The target is the iron-sulfur cluster assembly SufBD family protein PH0883 from Pyrococcus horikoshii.

Target sequence: MLLNGEDGSMTIKINHVKEYEALVEIYKKEGLDTSLFGNRIAAIIISGDKIIGLNSVPGVKIRGEEVENGVKADIEIADNVKLPFPIHLCTGYLRSEGYQKVIFNIKIGKNSIVKFTSHCIFPYAKDFSHEALTSIKVGENSWVSYEDEHIHGEGVRMISKTEIELNKNARYTGKFSLTKHRAKELKLEMIANLGERSVLELESKVKAVKDDSVEVREVAYLKGAYSRANLKSTVIAFDEARANVVNEAYGFGDYAKGHVECHEIVKGNADVQTVPLLRVKNDKAELTHEASIGRINEAQLMQLMAKGLTDEEATELIIRGLLGEY

Starting nanobody, numbered sequentially rather than by an antibody scheme: EVQLVESGGGLVQPGGSLTLSCAASGFTFSKYELGWYRQAPGKKRELVAGITRGGTTNYMDSVEGRFTISRDNAKNSVYLQMNSLRAEDTAVYYCAAKIWWKPNWDYWGQGTLVTVSS

Co-folded model of the target and the binder:
Amino acid sequence: MLLNGEDGSMTIKINHVKEYEALVEIYKKEGLDTSLFGNRIAAIIISGDKIIGLNSVPGVKIRGEEVENGVKADIEIADNVKLPFPIHLCTGYLRSEGYQKVIFNIKIGKNSIVKFTSHCIFPYAKDFSHEALTSIKVGENSWVSYEDEHIHGEGVRMISKTEIELNKNARYTGKFSLTKHRAKELKLEMIANLGERSVLELESKVKAVKDDSVEVREVAYLKGAYSRANLKSTVIAFDEARANVVNEAYGFGDYAKGHVECHEIVKGNADVQTVPLLRVKNDKAELTHEASIGRINEAQLMQLMAKGLTDEEATELIIRGLLGEY
Amino acid sequence: EVQLVESGGGLVQPGGSLTLSCAASGFTFSKYELGWYRQAPGKKRELVAGITRGGTTNYMDSVEGRFTISRDNAKNSVYLQMNSLRAEDTAVYYCAAKIWWKPNWDYWGQGTLVTVSS
Repeated sequence: MLLNGEDGSMTIKINHVKEYEALVEIYKKEGLDTSLFGNRIAAIIISGDKIIGLNSVPGVKIRGEEVENGVKADIEIADNVKLPFPIHLCTGYLRSEGYQKVIFNIKIGKNSIVKFTSHCIFPYAKDFSHEALTSIKVGENSWVSYEDEHIHGEGVRMISKTEIELNKNARYTGKFSLTKHRAKELKLEMIANLGERSVLELESKVKAVKDDSVEVREVAYLKGAYSRANLKSTVIAFDEARANVVNEAYGFGDYAKGHVECHEIVKGNADVQTVPLLRVKNDKAELTHEASIGRINEAQLMQLMAKGLTDEEATELIIRGLLGEY
Repeated sequence: EVQLVESGGGLVQPGGSLTLSCAASGFTFSKYELGWYRQAPGKKRELVAGITRGGTTNYMDSVEGRFTISRDNAKNSVYLQMNSLRAEDTAVYYCAAKIWWKPNWDYWGQGTLVTVSS
């Protein structure tokens, strides 16, 4: 069933009211911004394979289609749109087991400034597979930010693929965070194509614990002249977790400039591998990388514990010292 | 079946010395870091001394210079030498073992009472 939002309002049915309220209460419990459920926020709110909230605002059209095991949504931002509030993408699954597939096709017009706030909300998941496919096309001179923070239960298997196309002078800043909840199995892939004078900034932060398996791949094709990319990945891995991070940059355009930055912190027997792949295809392009690898030291941890800290408190203090603020 | 058994507690005068021992069985001792905790009545349990798998030692401020923790992997034992004892050292002392990178101490002994009184 296709649902279109009305300007300044959301459509709620009786059976969806309980699920909508449950999502709001989870945001409150987890310290997420509940104002994102306000009537003046362009939004799509998904639970399972149902659209339980849909709102458009001037300059933003959101169209949703309920499909088998999920939702497909098209989000269009007109030319010359500068939004004062973020566009809210809420993807919920409130059962313990199952499968969900979500497809977002996002197109931003020319000369627009927009922010997306995305949350995946799977707090009770014990045996749940989630597949997300996102296509983002950013028109000329537009500036997009996209923040994605997840709430997961203990048994989520997630595959997320995002494709980004930046037209001339477009700028995209993306942040992904899964550090307070269980990763379990995570495969994150982001591929960006950069036009002339476009700017890409991607930051991913993942904490892996127990037997978690994490794969992160971020790719920037700097095709346009004077295009710029900064890819930053931070991985904290404890216990017996495994993480593989591949950051790729390809310099095709004249005076293209790319930077890849990888930071990893290891505690216990965790195994983290990071691989920068930098290919300069134009002698006027410049690609650089930086990496830091820290291992939490057993003696330093004991020293802090003897000062009265718990293991968790001492661990957190050491991590902050190695990464600064994270 | 895992066991940590403390011994060596007792009554001692201020300024005296006492050696606590803890014998371990049922786990691979050399893979664990060891610690001595103490708890006085009405007080929180506190880490007095810790020793890493490699033998690095750490002490709470009030006992540093007076107490020495050591381990003997061949005998599966950890010790606490307590010198220059003070009334404030009166407590039940517990040995404990943990895998260093896990947050919780896996195994605890039953405790042995140390009383410092004239």

Nothing here is measured experimentally: both the structures and the binding effects are computational predictions.

## Round 1: W100T

Could W100T in the binder's CDR3 loop boost its affinity for the target?

Prediction: No, it likely reduces binding greatly. The tryptophan rests against target residues K267, I296, E298 and L301, and with threonine the binder has no reliable placement. A small polar side chain probably cannot cover this partly hydrophobic patch. The starting design stays.

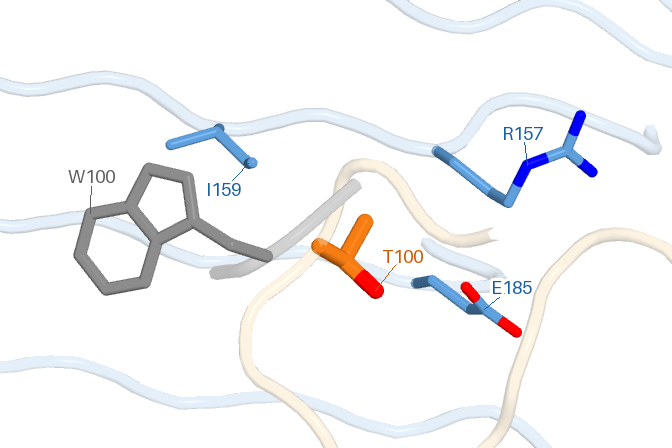
W100T with the old binder overlaid on the new pose, showing the old side chain in gray, the new one in orange and target R157, I159 and E185 in blue. Dashes in these pictures mark polar contacts in a single prediction; only those that persist from model to model count as bonds in the text.

## Round 2: W101N

Imagine a binder that differs from the starting design only by W101N. How would its affinity compare?

Prediction: Much lower. In CDR3, W101 lies against target D239, K267 and G268 and makes a backbone hydrogen bond to K267. The asparagine variant cannot be positioned with confidence, perhaps because it lacks the broad ring that covers those residues.

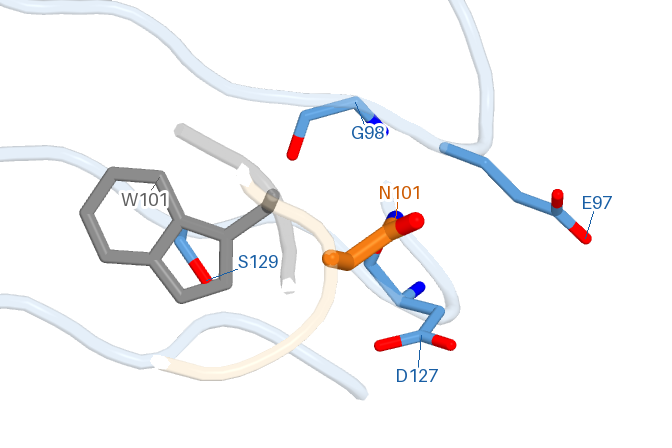
W101N with the old binder overlaid on the new pose, beside target E97, G98, D127 and S129.

## Round 3: W101Y

Will the target be bound less tightly after W101Y?

Prediction: No, more tightly. Tyrosine keeps the tryptophan's contacts, also touches target N269, and adds hydrogen bonds to target E240 and N269. Next door, binder K102 gains a salt bridge with target D239. An aromatic ring tipped with a hydroxyl seems to suit these polar loops, offering both surface and hydrogen bonding. W101Y is carried forward.

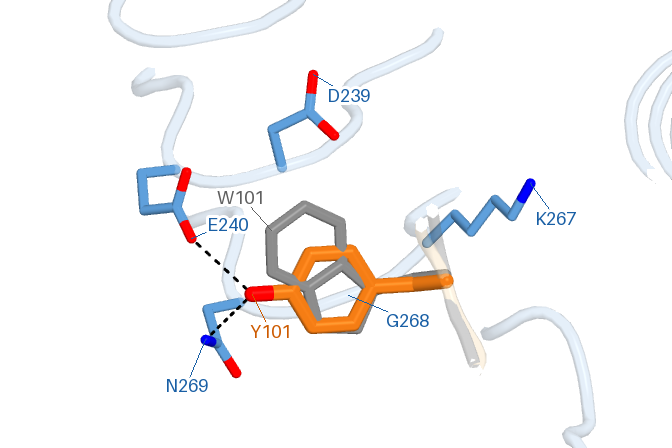
W101Y among target D239, E240, K267, G268 and N269.

## Round 4: P103S

Does P103S reduce how well the binder holds onto the target?

Prediction: Yes, the hold is greatly reduced relative to the best design so far. This CDR3 proline sits against D311 and E312 on a target helix. Serine leaves the binding arrangement uncertain, so the contacts do not reveal why it fares so poorly. Proline stays.

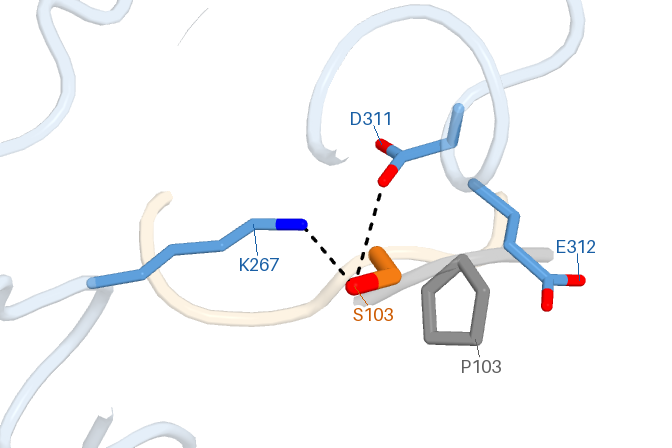
P103S near target K267, D311 and E312.

## Round 5: T52V

Does T52V give better affinity than the best design so far has?

Prediction: No, far poorer affinity. T52 in CDR2 touches target E298 and A299, and the valine variant yields no dependable complex. Valine is about the same size but has a methyl in place of the hydroxyl. That suggests the polar group matters, although it makes no modelled hydrogen bond to the target.

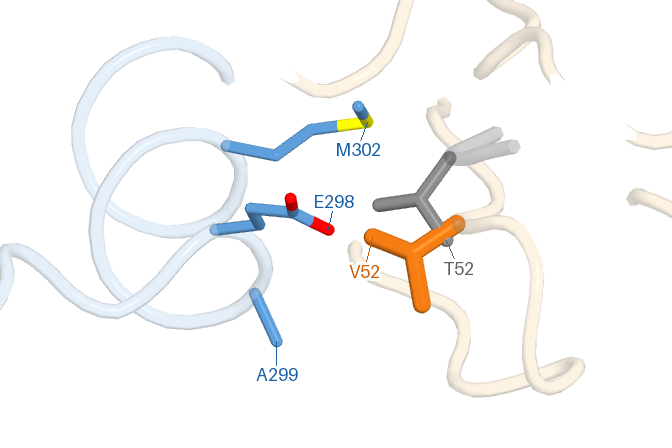
T52V beside target E298, A299 and M302.

## Round 6: R53F

Could R53F strengthen binding to the target?

Prediction: No, it likely weakens binding sharply. R53 in CDR2 lies against target E298, forming both a salt bridge and a backbone hydrogen bond with it. With phenylalanine, the binder's position is uncertain. An uncharged ring cannot form that salt bridge, which plausibly explains the drop.

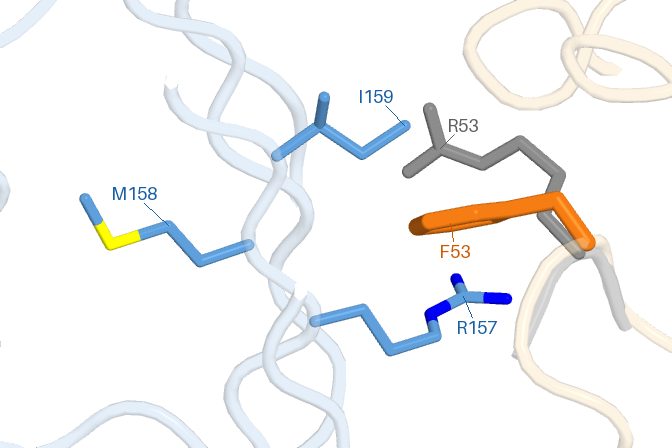
R53F with the old binder overlaid on the new pose, beside target R157, M158 and I159.

## Round 7: T56R

Imagine the best design so far with T56R as its only replacement. How would its affinity compare?

Prediction: Far lower. T56 in CDR2 meets target A299, and no convincing complex emerges with arginine. A long, charged side chain may be hard to accommodate so close to the target helix.

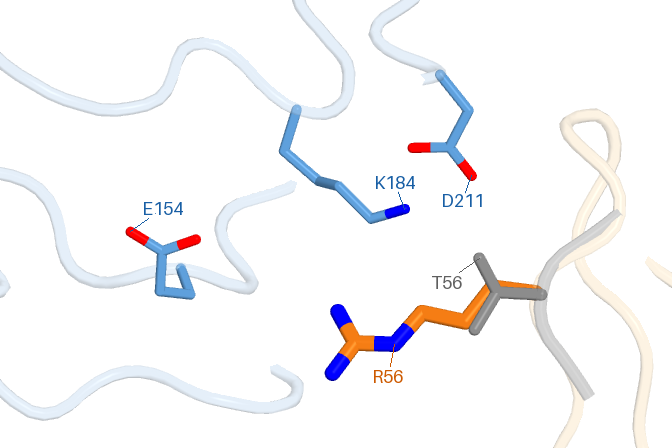
T56R with the old binder overlaid on the new pose, beside target E154, K184 and D211.

## Round 8: R53N+P103N

Will the target be bound less tightly after R53N+P103N?

Prediction: Yes, much less tightly. These replacements remove the arginine paired with target E298 and the proline beside target D311 and E312, and the binder has no trustworthy placement. Losing the salt bridge may contribute, but the two effects cannot be separated. The best design so far still carries only W101Y.

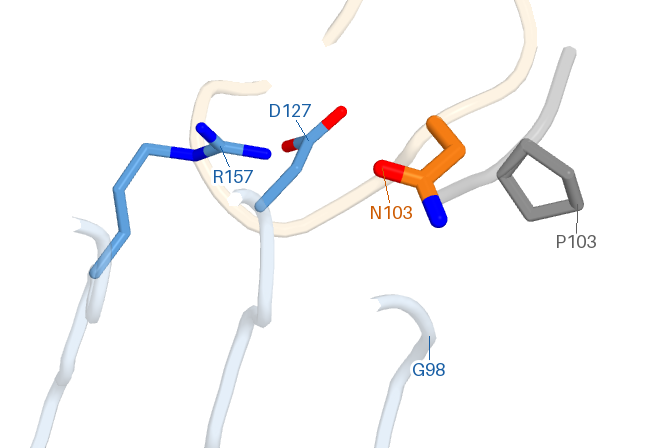
P103N with the old binder overlaid on the new pose, beside target G98, D127 and R157.

## Round 9: N58V+K102R

Does N58V+K102R give better affinity than the best design so far has?

Prediction: Yes, better affinity. In CDR2, V58 touches target M302 and Q303, just as asparagine does. In CDR3, R102 gives up the lysine's salt bridge with target D239 and only grazes D239, E240 and D311. Binder R53 also loses its close packing against target E298.

Nonpolar valine may suit the methionine better, but the contacts do not clearly explain the gain, and neither replacement can be credited alone. Both are carried forward.

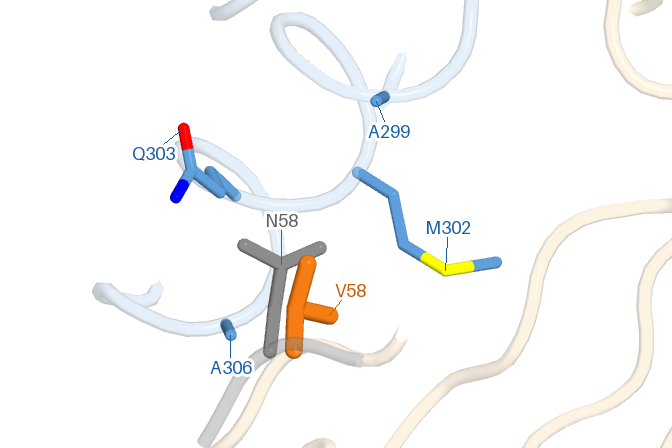
N58V beside target A299, M302, Q303 and A306.

## Round 10: V58N+W100F

Does V58N+W100F loosen the binder's hold on the target?

Prediction: Yes, by a large margin. V58 meets target M302 and Q303, while W100 spans target K267, G268, I296, E298 and L301. With both replaced, the complex is poorly defined. Earlier designs tolerate N58, so the smaller ring at position 100 is the likelier cause, though this round does not isolate it. Neither replacement is kept.

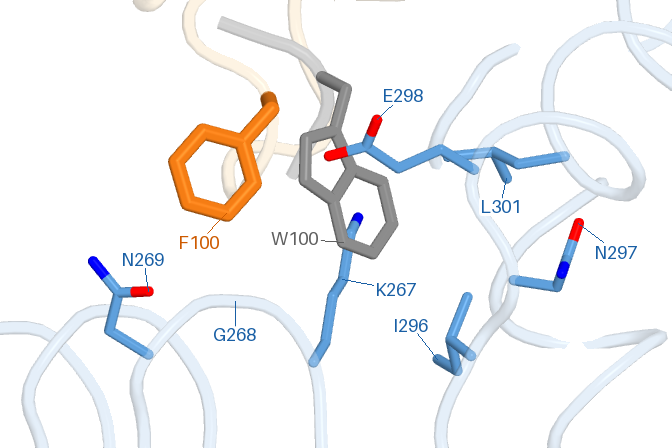
W100F among target K267, G268, I296, E298 and L301.

## Round 11: W100T

Could W100T boost affinity now that the binder carries W101Y+N58V+K102R?

Prediction: No, it likely causes a large loss again. Threonine gives no reliable arrangement to replace the tryptophan's contacts with target K267, G268, I296, E298 and L301. A similar result in two backgrounds supports the idea that this patch needs a broad side chain.

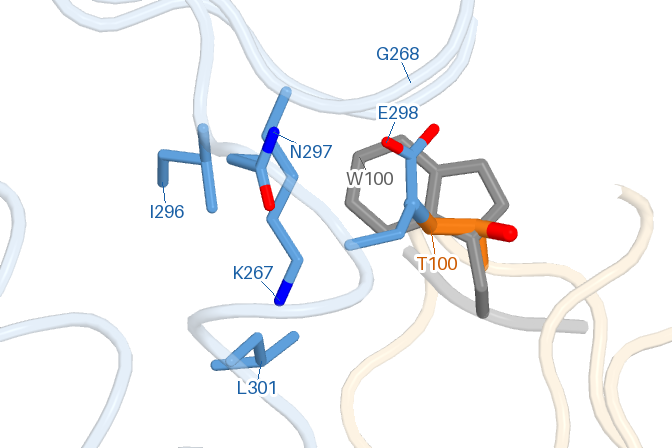
W100T among target K267, G268, I296, N297, E298 and L301.

## Round 12: E33T

Imagine a binder that differs from the best design so far only by E33T. How would its affinity compare?

Prediction: Higher. E33 in CDR1 touches target M302 but puts a negative charge near target E298. Threonine keeps the methionine contact and hydrogen-bonds to E298, probably turning a repulsion into an attraction.

Elsewhere, binder R53 regains its packing against target E298, binder P103 gains contact with target D311, and binder W105 reaches target M302. Binder K98 loses its packing against target D311 but retains the salt bridge. E33T is carried forward.

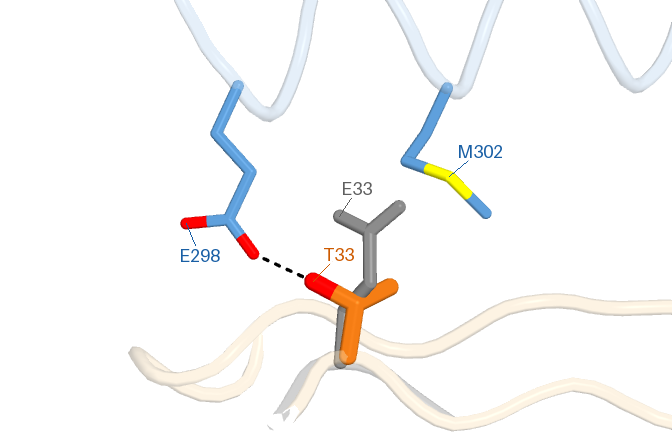
E33T beside target E298 and M302.

## Round 13: P103K

Will the target be bound less tightly after P103K?

Prediction: No, about equally tightly. Proline touches target D311 and E312, whereas lysine touches only E312, and binder K98 gains contact with target M305. Proline is therefore not the only workable residue here. Lysine's long carbon chain or its positive charge may suit this acidic patch in a way serine does not, although no new salt bridge appears. With no clear gain, proline stays.

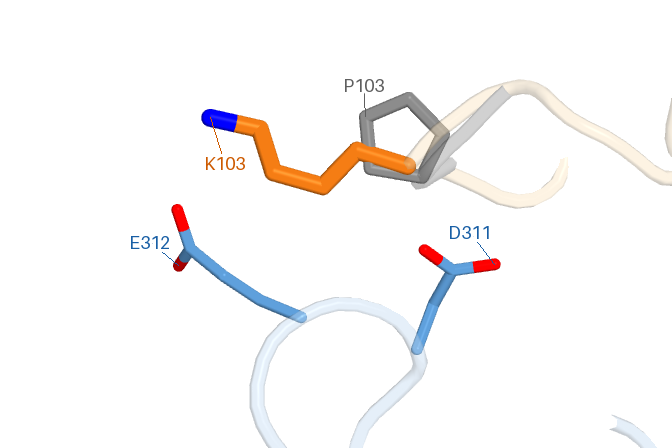
P103K beside target D311 and E312.

## Round 14: T33R+K98R

Does T33R+K98R reduce how well the binder holds onto the target?

Prediction: Yes, the hold is greatly reduced. T33 hydrogen-bonds to target E298 and touches M302, while K98 in CDR3 pairs with target D311. With arginine at both positions, the binder cannot be placed confidently. The charges look complementary, so bulk or geometry may be the problem, but neither replacement can be blamed alone.

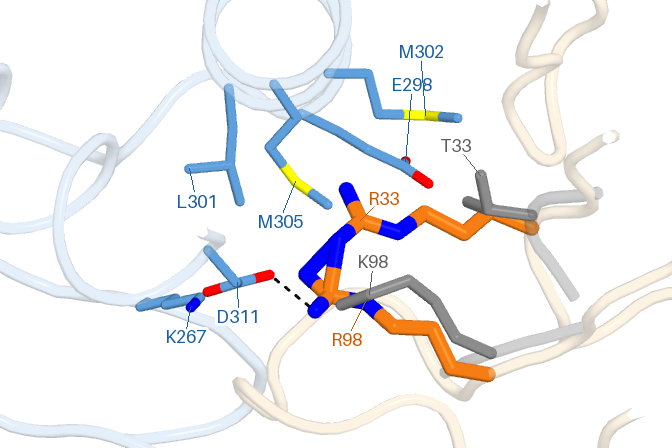
T33R+K98R near target K267, E298, L301, M302, M305 and D311.

## What this target wants from a binder

The best design overall carries E33T+N58V+W101Y+K102R. It is predicted to bind far better than the starting design, and its interface is modelled with moderate confidence.

Final sequence: EVQLVESGGGLVQPGGSLTLSCAASGFTFSKYTLGWYRQAPGKKRELVAGITRGGTTVYMDSVEGRFTISRDNAKNSVYLQMNSLRAEDTAVYYCAAKIWYRPNWDYWGQGTLVTVSS

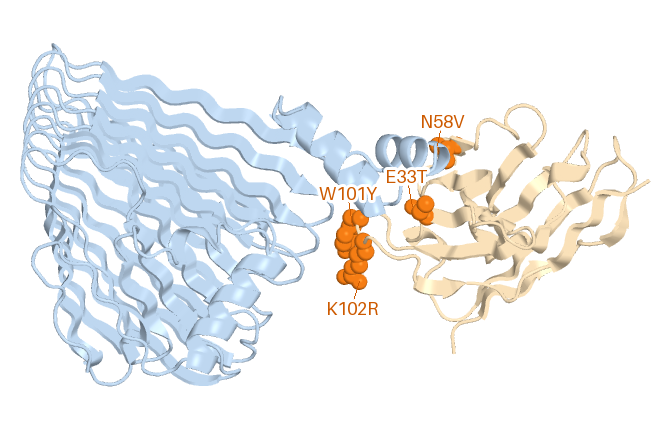
The final complex, with the target in pale blue, the binder in pale orange and the side chains that differ from the start as orange spheres.

The predictions favor neighboring aromatic residues in CDR3. Tryptophan at binder position 100 covers target K267, I296, E298 and L301, while tyrosine at 101 hydrogen-bonds to target E240 and N269. Around target E298, they favor a small hydrogen-bonding residue at binder position 33 and arginine at 53, with threonines at 52 and 56 against target A299.

Binder L47, V58 and W105 together cover the nonpolar helical surface formed by target M302, M305 and A306. Further salt bridges link binder D61, K98 and R102 to target K307, D311 and E240, respectively. None of these binder positions is varied alone, so their individual importance is less certain. At binder position 103, proline and lysine fare similarly.

The predictions disfavor small polar residues at binder positions 100, 101 and 103, valine at 52, phenylalanine at 53 and arginine at 56. They also argue against an acidic side chain beside target E298, and against arginines at both 33 and 98, where opposite charge alone is not enough.